The starting design is a 72-residue helical minibinder set against a lytic cellulose monooxygenase (C4-dehydrogenating) from the Sordariomyceta fungi.

Target sequence: MRFDLLALSAFAPLVAAHGAVTSYIIDGTTYPGYEGFSPASSPKTIQFQWPNYDPTMTVSDAKMRCNGGTSAQLSATVQAGSNVTAVWKQWTHEQGPVQVWLFKCPGAFGSSCKGDGKGWFKIDEMGMWGGKLNSANWGTALIVKNHQWSSEIPKNMAPGNYLIRHELLALHQANTPQFYAECAQIVVQGSGNAVPPSDYLYSIPTYAPQNDPGVTIDIYSSKATTYTPPGGRVWSGFQF

Starting binder sequence: MTLKEEYEKLKDMYIELMRKLKKKLKDDDDKESIKSLIKYLETKAEKLTGDEEDINNFAKLIKKFYKIYFGK

The binder's third helix supplies most of the interface. Its early turns lie along the target's loop around Val234 and Ser236, and its later turns cross strand residues Asp124, Met126 and Trp149 to reach Leu142. The second helix rests against the target's Trp129 and Asn137. Throughout, residues numbered above 100 belong to the target and the rest to the binder. All structures and binding effects are computed, not measured.

## Mutant 1: Lys64Arg

Swap in Lys64Arg and the binder is predicted to bind much like the starting design. On the third helix, Lys64 forms a salt bridge with the target's Asp124, lies against Trp149 and hydrogen-bonds to the backbone of Ser150. Arginine, also long and positively charged, does the same jobs, which probably explains the tie. The starting sequence remains the working design.

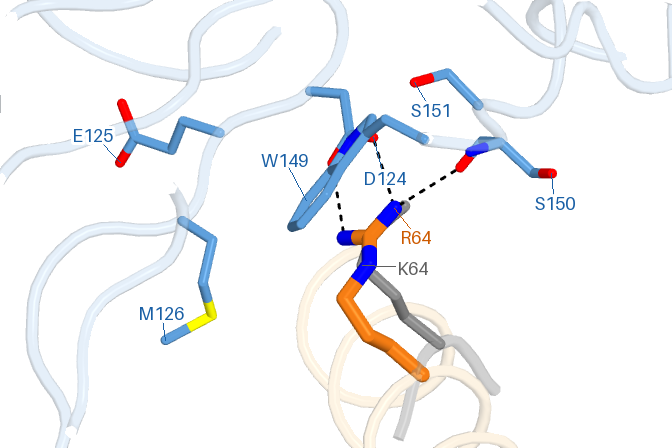
Lys64Arg beside the target's Asp124, Trp149 and Ser150, with the old side chain gray, the new one orange and target residues blue. Only one of the repeated predictions is pictured each time, with dashes for its possible hydrogen bonds; some don't hold up in repeat predictions, and the text doesn't count them.

## Mutant 2: Ser36Asn and Lys64Arg

Should Ser36Asn and Lys64Arg be made together, recognition of the target is expected to continue essentially unaltered. On the second helix, Ser36 gives up its hydrogen bond to the target's Asn137, and the asparagine settles against Gly130 instead. Arg64 again reproduces the lysine's contacts. Trading one loop contact for another seems to bring no advantage, and neither swap is kept.

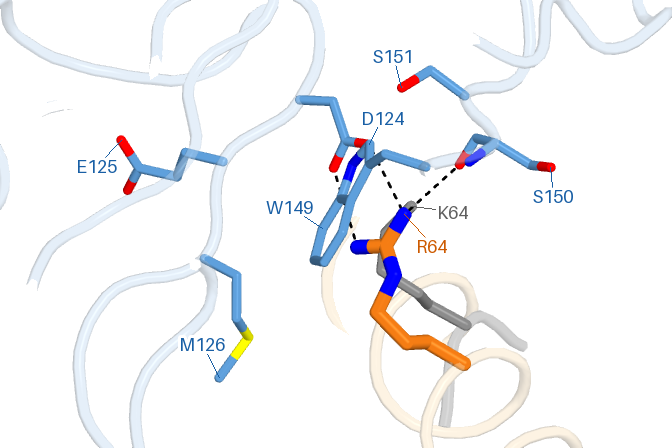
Lys64Arg with the target's Asp124, Met126, Trp149 and Ser150.

## Mutant 3: Ser33Ala

The Ser33Ala mutant is expected to show binding on par with the working design. Ser33, on the second helix, hydrogen-bonds to the target's Asn137, whereas alanine has no hydroxyl and only grazes Asn137 and Trp129. Elsewhere, the binder's Asp51 gains a salt bridge with Arg233. The serine's bond may be worth little, as is common where water can take its place. The swap is set aside.

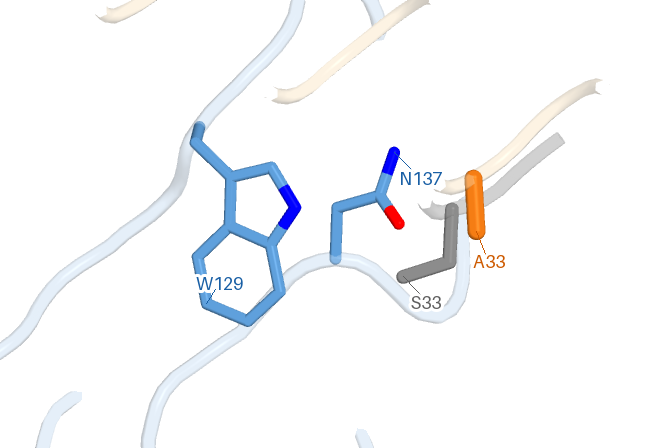
Ser33Ala near the target's Trp129 and Asn137.

## Mutant 4: Asn56Ala

Swap in Asn56Ala and the design ends up a stronger predicted binder. Asn56, on the third helix, touches and hydrogen-bonds to the target's Ser236. Alanine meets Gln239 instead, while the binder's Glu6, Lys9 and Ala59 all come into contact with Phe240. A plausible reading is that the smaller side chain lets the end of the target's chain lie closer, repaying the lost hydrogen bond with packing. This mutant becomes the working design.

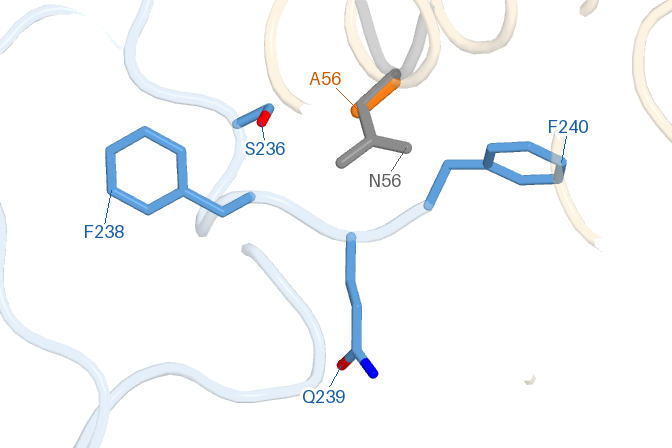
Asn56Ala with the target's Ser236, Phe238, Gln239 and Phe240.

## Mutant 5: Tyr40Met and Ile55Tyr

Should Tyr40Met and Ile55Tyr be made, recognition is predicted to deteriorate. On the second helix, methionine still meets the target's Trp129, though without tyrosine's broad ring. On the third, Ile55 rests on Phe240, but its replacement finds no lasting partner. The binder's Glu6 and Lys9 also lose Phe240, and Asp30 loses its salt bridge with Lys145. New contacts, including a salt bridge from Asp54 to Arg233, apparently fail to compensate. The cost cannot be assigned to either swap, and both are dropped.

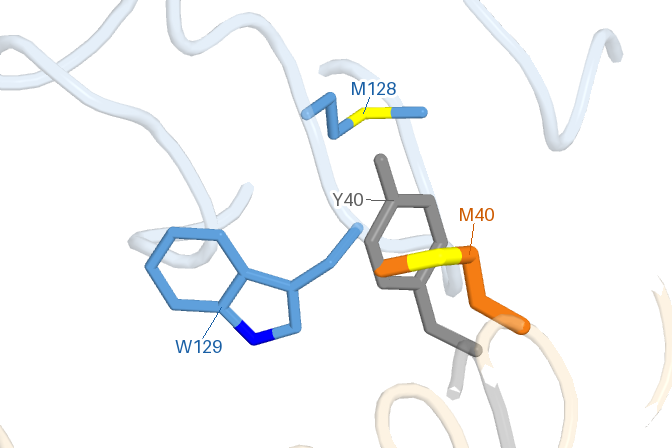
Tyr40Met beside the target's Met128 and Trp129.

## Mutant 6: Glu53Asp

The Glu53Asp mutant is predicted to bind about as well as the working design. Early in the third helix, Glu53 hydrogen-bonds to the target's Tyr200 and Ser236, including the serine's backbone. The shorter aspartate preserves these bonds and the contact with Phe238, but no longer leans on Trp235. That loss and a few elsewhere seem to matter little. Glutamate stays.

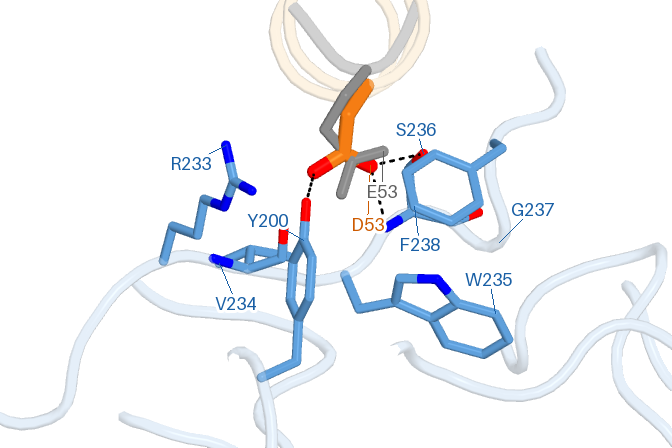
Glu53Asp among the target's Tyr200, Trp235, Ser236 and Phe238.

## Mutant 7: Lys64Arg and Ile68Glu

Swap in Lys64Arg and Ile68Glu, and modelled binding ends up stronger. Arg64 holds the same partners as lysine. Ile68, late in the third helix, touches only the target's Leu142. Glutamate keeps that contact and adds a salt bridge with Lys145 and a hydrogen bond to Asn146, while the binder's Asp30 lets go of Lys145. Farther away, Tyr40 reaches Met126, and Leu3 and Glu52 replace Lys9 and Ala59 against Phe240.

Since Lys64Arg made little difference earlier, the glutamate's polar contacts are the likelier explanation, although Ile68Glu is not tested alone. Both swaps enter the working design.

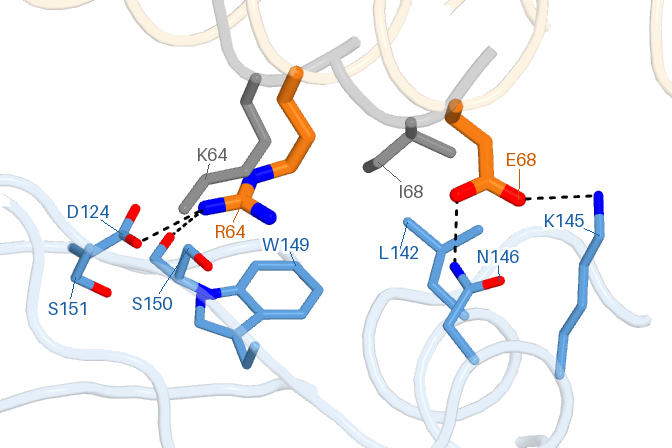
Lys64Arg and Ile68Glu with the target's Asp124, Leu142, Lys145, Asn146 and Trp149.

## Mutant 8: Lys60Leu

Should Lys60Leu be made, computed recognition stays about the same. Lys60, midway along the third helix, donates a hydrogen bond to the backbone of the target's Ile123. Leucine cannot, and sits against Asp124 and Val234 instead. The binder's Asn57 also loses its bond to the Val234 backbone, while Lys63 gains a salt bridge with Glu152. Gains and losses may roughly cancel, and the swap is not kept.

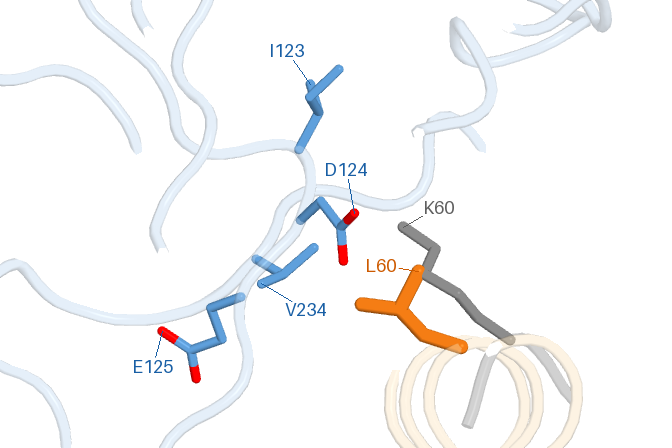
Lys60Leu near the target's Ile123, Asp124 and Val234.

## Mutant 9: Glu53Ser

The Glu53Ser mutant is expected to match the working design in binding. Here Glu53 hydrogen-bonds to the target's Tyr200 and lies against Trp235 and Ser236, while the much shorter serine only skims this region. The binder's Glu52 loses Phe240 as well. The contacts do not explain why so much can go at no evident cost. The working design keeps Glu53.

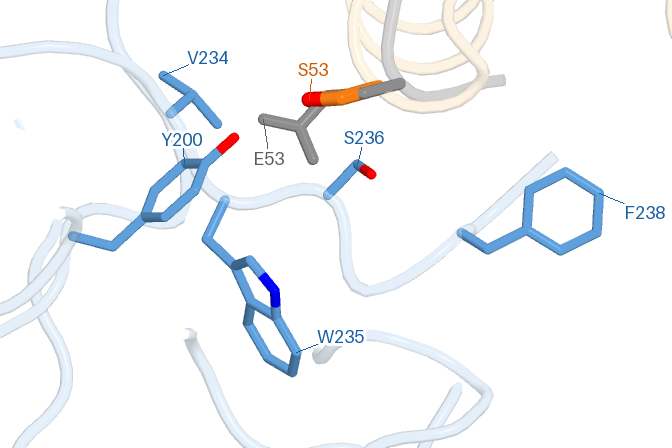
Glu53Ser with the target's Tyr200, Val234, Trp235 and Ser236.

## Mutant 10: Lys60Asn

Swap in Lys60Asn and predicted binding ends up level with the working design. The lysine's hydrogen bond to the target's Ile123 backbone disappears, and the shorter asparagine makes no persistent contact. Taken with the leucine result, this suggests that the bond contributes little, perhaps because holding a flexible lysine still has its own price. Lys60 remains.

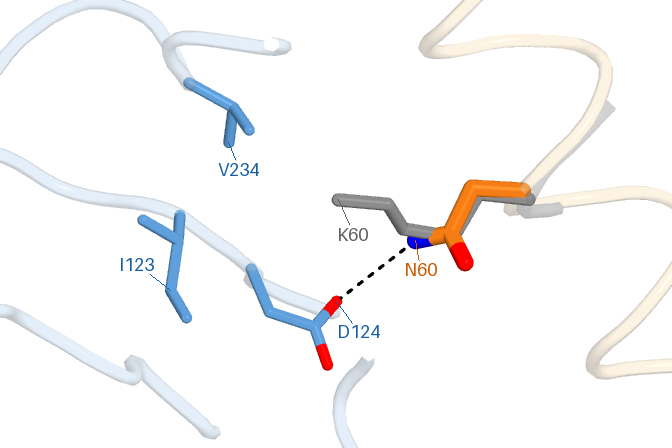
Lys60Asn beside the target's Ile123, Asp124 and Val234.

## Mutant 11: Glu6Tyr

Should Glu6Tyr be made, recognition of the target is predicted to improve. In the working design, Glu6 on the first helix has no stable hold on the target. Tyrosine lies against both Phe238 and Phe240, with no contacts changing elsewhere. An aromatic ring probably suits these nonpolar side chains better than a carboxylate, which prefers to stay in water. Tyr6 joins the working design.

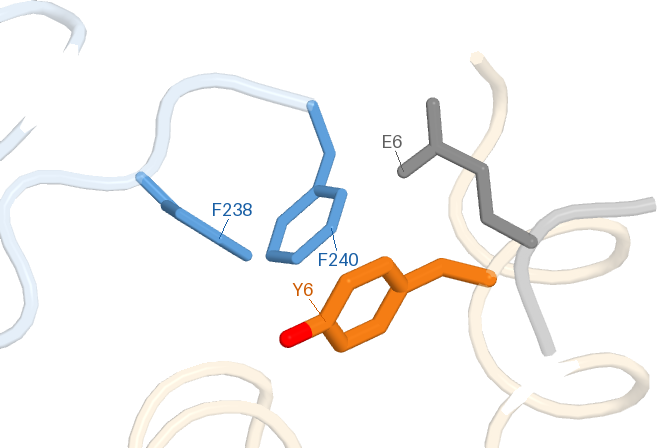
Glu6Tyr with the target's Phe238 and Phe240.

## Mutant 12: Phe65Tyr

The Phe65Tyr mutant is expected to show weaker binding than the working design. Either ring, projecting from the third helix, rests on the target's Met126 and Trp129. With tyrosine, however, the binder's Tyr40 and Leu61 lose touch with Met126, and Arg64 meets it instead. The added hydroxyl may be hard to accommodate in this nonpolar cluster, where it could crowd its neighbours or shed water without finding a partner. Phe65 is retained.

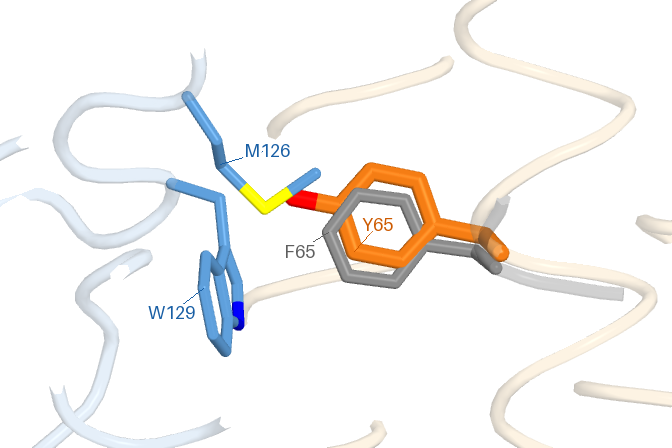
Phe65Tyr against the target's Met126 and Trp129.

## Mutant 13: Ser36Ala

Swap in Ser36Ala and the binder is modelled as binding just like the working design. By this stage Ser36 only brushes the target's Trp129, Gly130 and Asn137, and alanine does likewise. With no hydrogen bond to the target at stake, the hydroxyl appears dispensable. The swap is not carried forward.

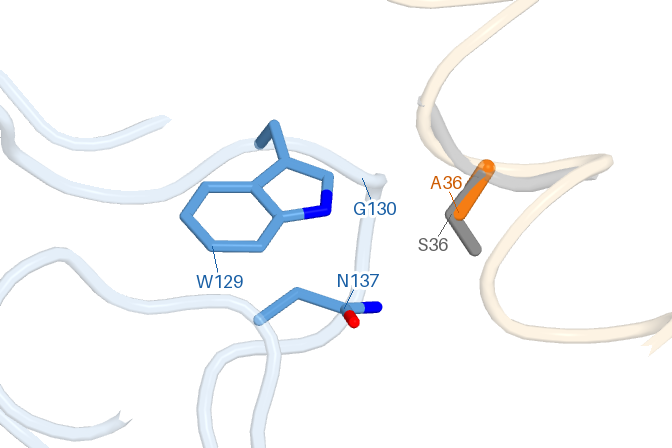
Ser36Ala near the target's Trp129, Gly130 and Asn137.

## Mutant 14: Asp51Gln

Should Asp51Gln be made, recognition is expected to continue much as before. Asp51, in the loop leading into the third helix, forms a salt bridge with the target's Arg233, whereas neutral glutamine holds no regular contact. Salt bridges open to water often yield little net benefit, which may be the case here. Asp51 stays.

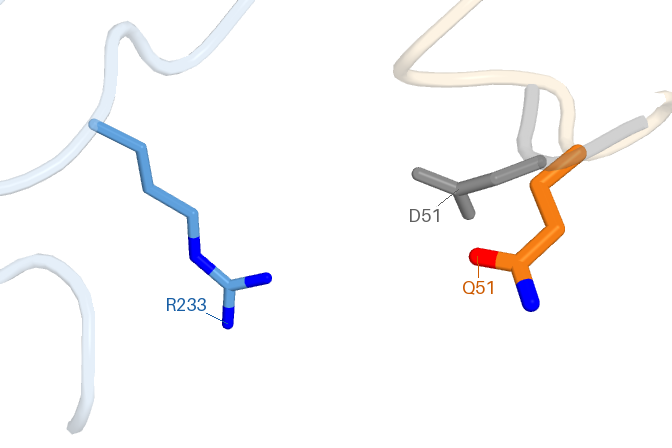
Asp51Gln beside the target's Arg233.

## Mutant 15: Ser36Ala and Leu61Glu

The mutant combining Ser36Ala and Leu61Glu shows predicted binding on par with the working design. Position 36 remains at the fringe of the interface. On the third helix, Leu61 presses on the target's Met126, but glutamate scarcely reaches it. The binder's Tyr40 also loses Met126, while Arg64 gains it. A charge beside a nonpolar patch is often costly, so the tie suggests that position 61 is a forgiving edge of this one. Neither swap is kept.

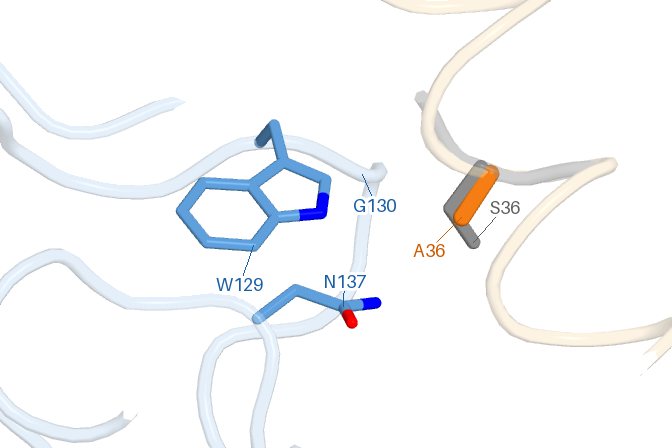
Ser36Ala with the target's Trp129, Gly130 and Asn137.

## Mutant 16: Ser33Ile

Swap in Ser33Ile and computed binding ends up about where it was. The serine's hydrogen bond to the target's Asn137 is lost, and isoleucine, despite its bulk, makes only glancing contact with Trp129 and Asn137. As with alanine, the bond seems to count for little. The working design is unchanged.

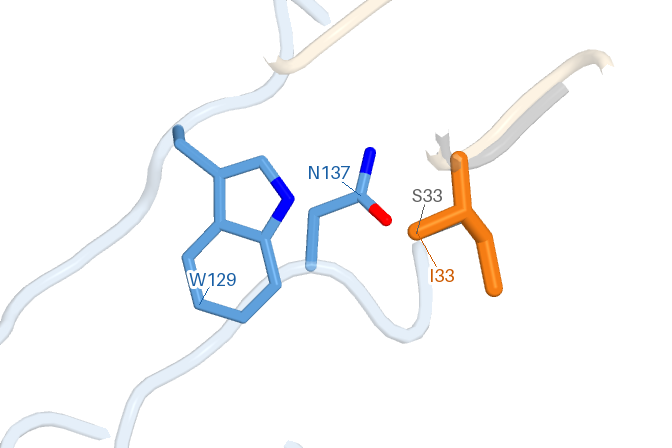
Ser33Ile near the target's Trp129 and Asn137.

## What the target asks of a binder

The best design overall carries Glu6Tyr, Asn56Ala, Lys64Arg and Ile68Glu. It is predicted to bind far better than the starting design, and its interface is modelled with confidence.

Final binder sequence: MTLKEYYEKLKDMYIELMRKLKKKLKDDDDKESIKSLIKYLETKAEKLTGDEEDIANFAKLIKRFYKEYFGK

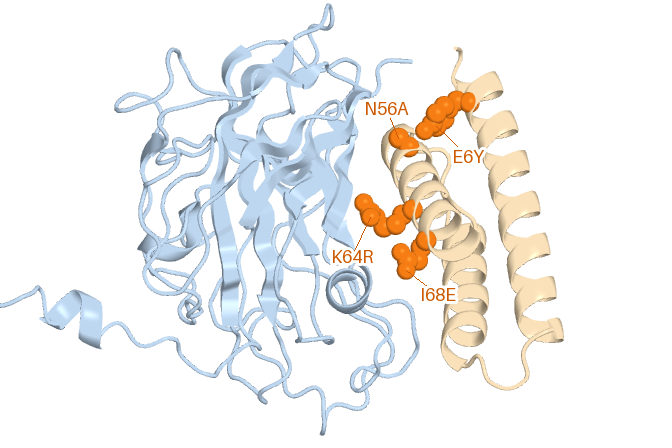
The whole final complex, with the target pale blue, the binder pale orange and the side chains that differ from the start as orange spheres.

The predictions favor a nonpolar centre over the target's Met126 and Trp129, formed by the binder's Phe65 with Leu37 and Tyr40. On one side, they favor an aromatic ring at position 6 for the target's Phe238 and Phe240, along with a small alanine at 56. On the other, they favor matched charges: a long positive side chain at 64 facing Asp124 and Trp149, together with glutamate at 68 spanning Leu142, Lys145 and Asn146.

Binder positions 33, 36, 51, 53, 60 and 61 tolerate the swaps tried, even where a hydrogen bond or salt bridge is lost, so a visible contact need not be an important one. The changes to avoid, by these predictions, are a hydroxyl on the ring at 65 and the pairing of methionine at 40 with tyrosine at 55.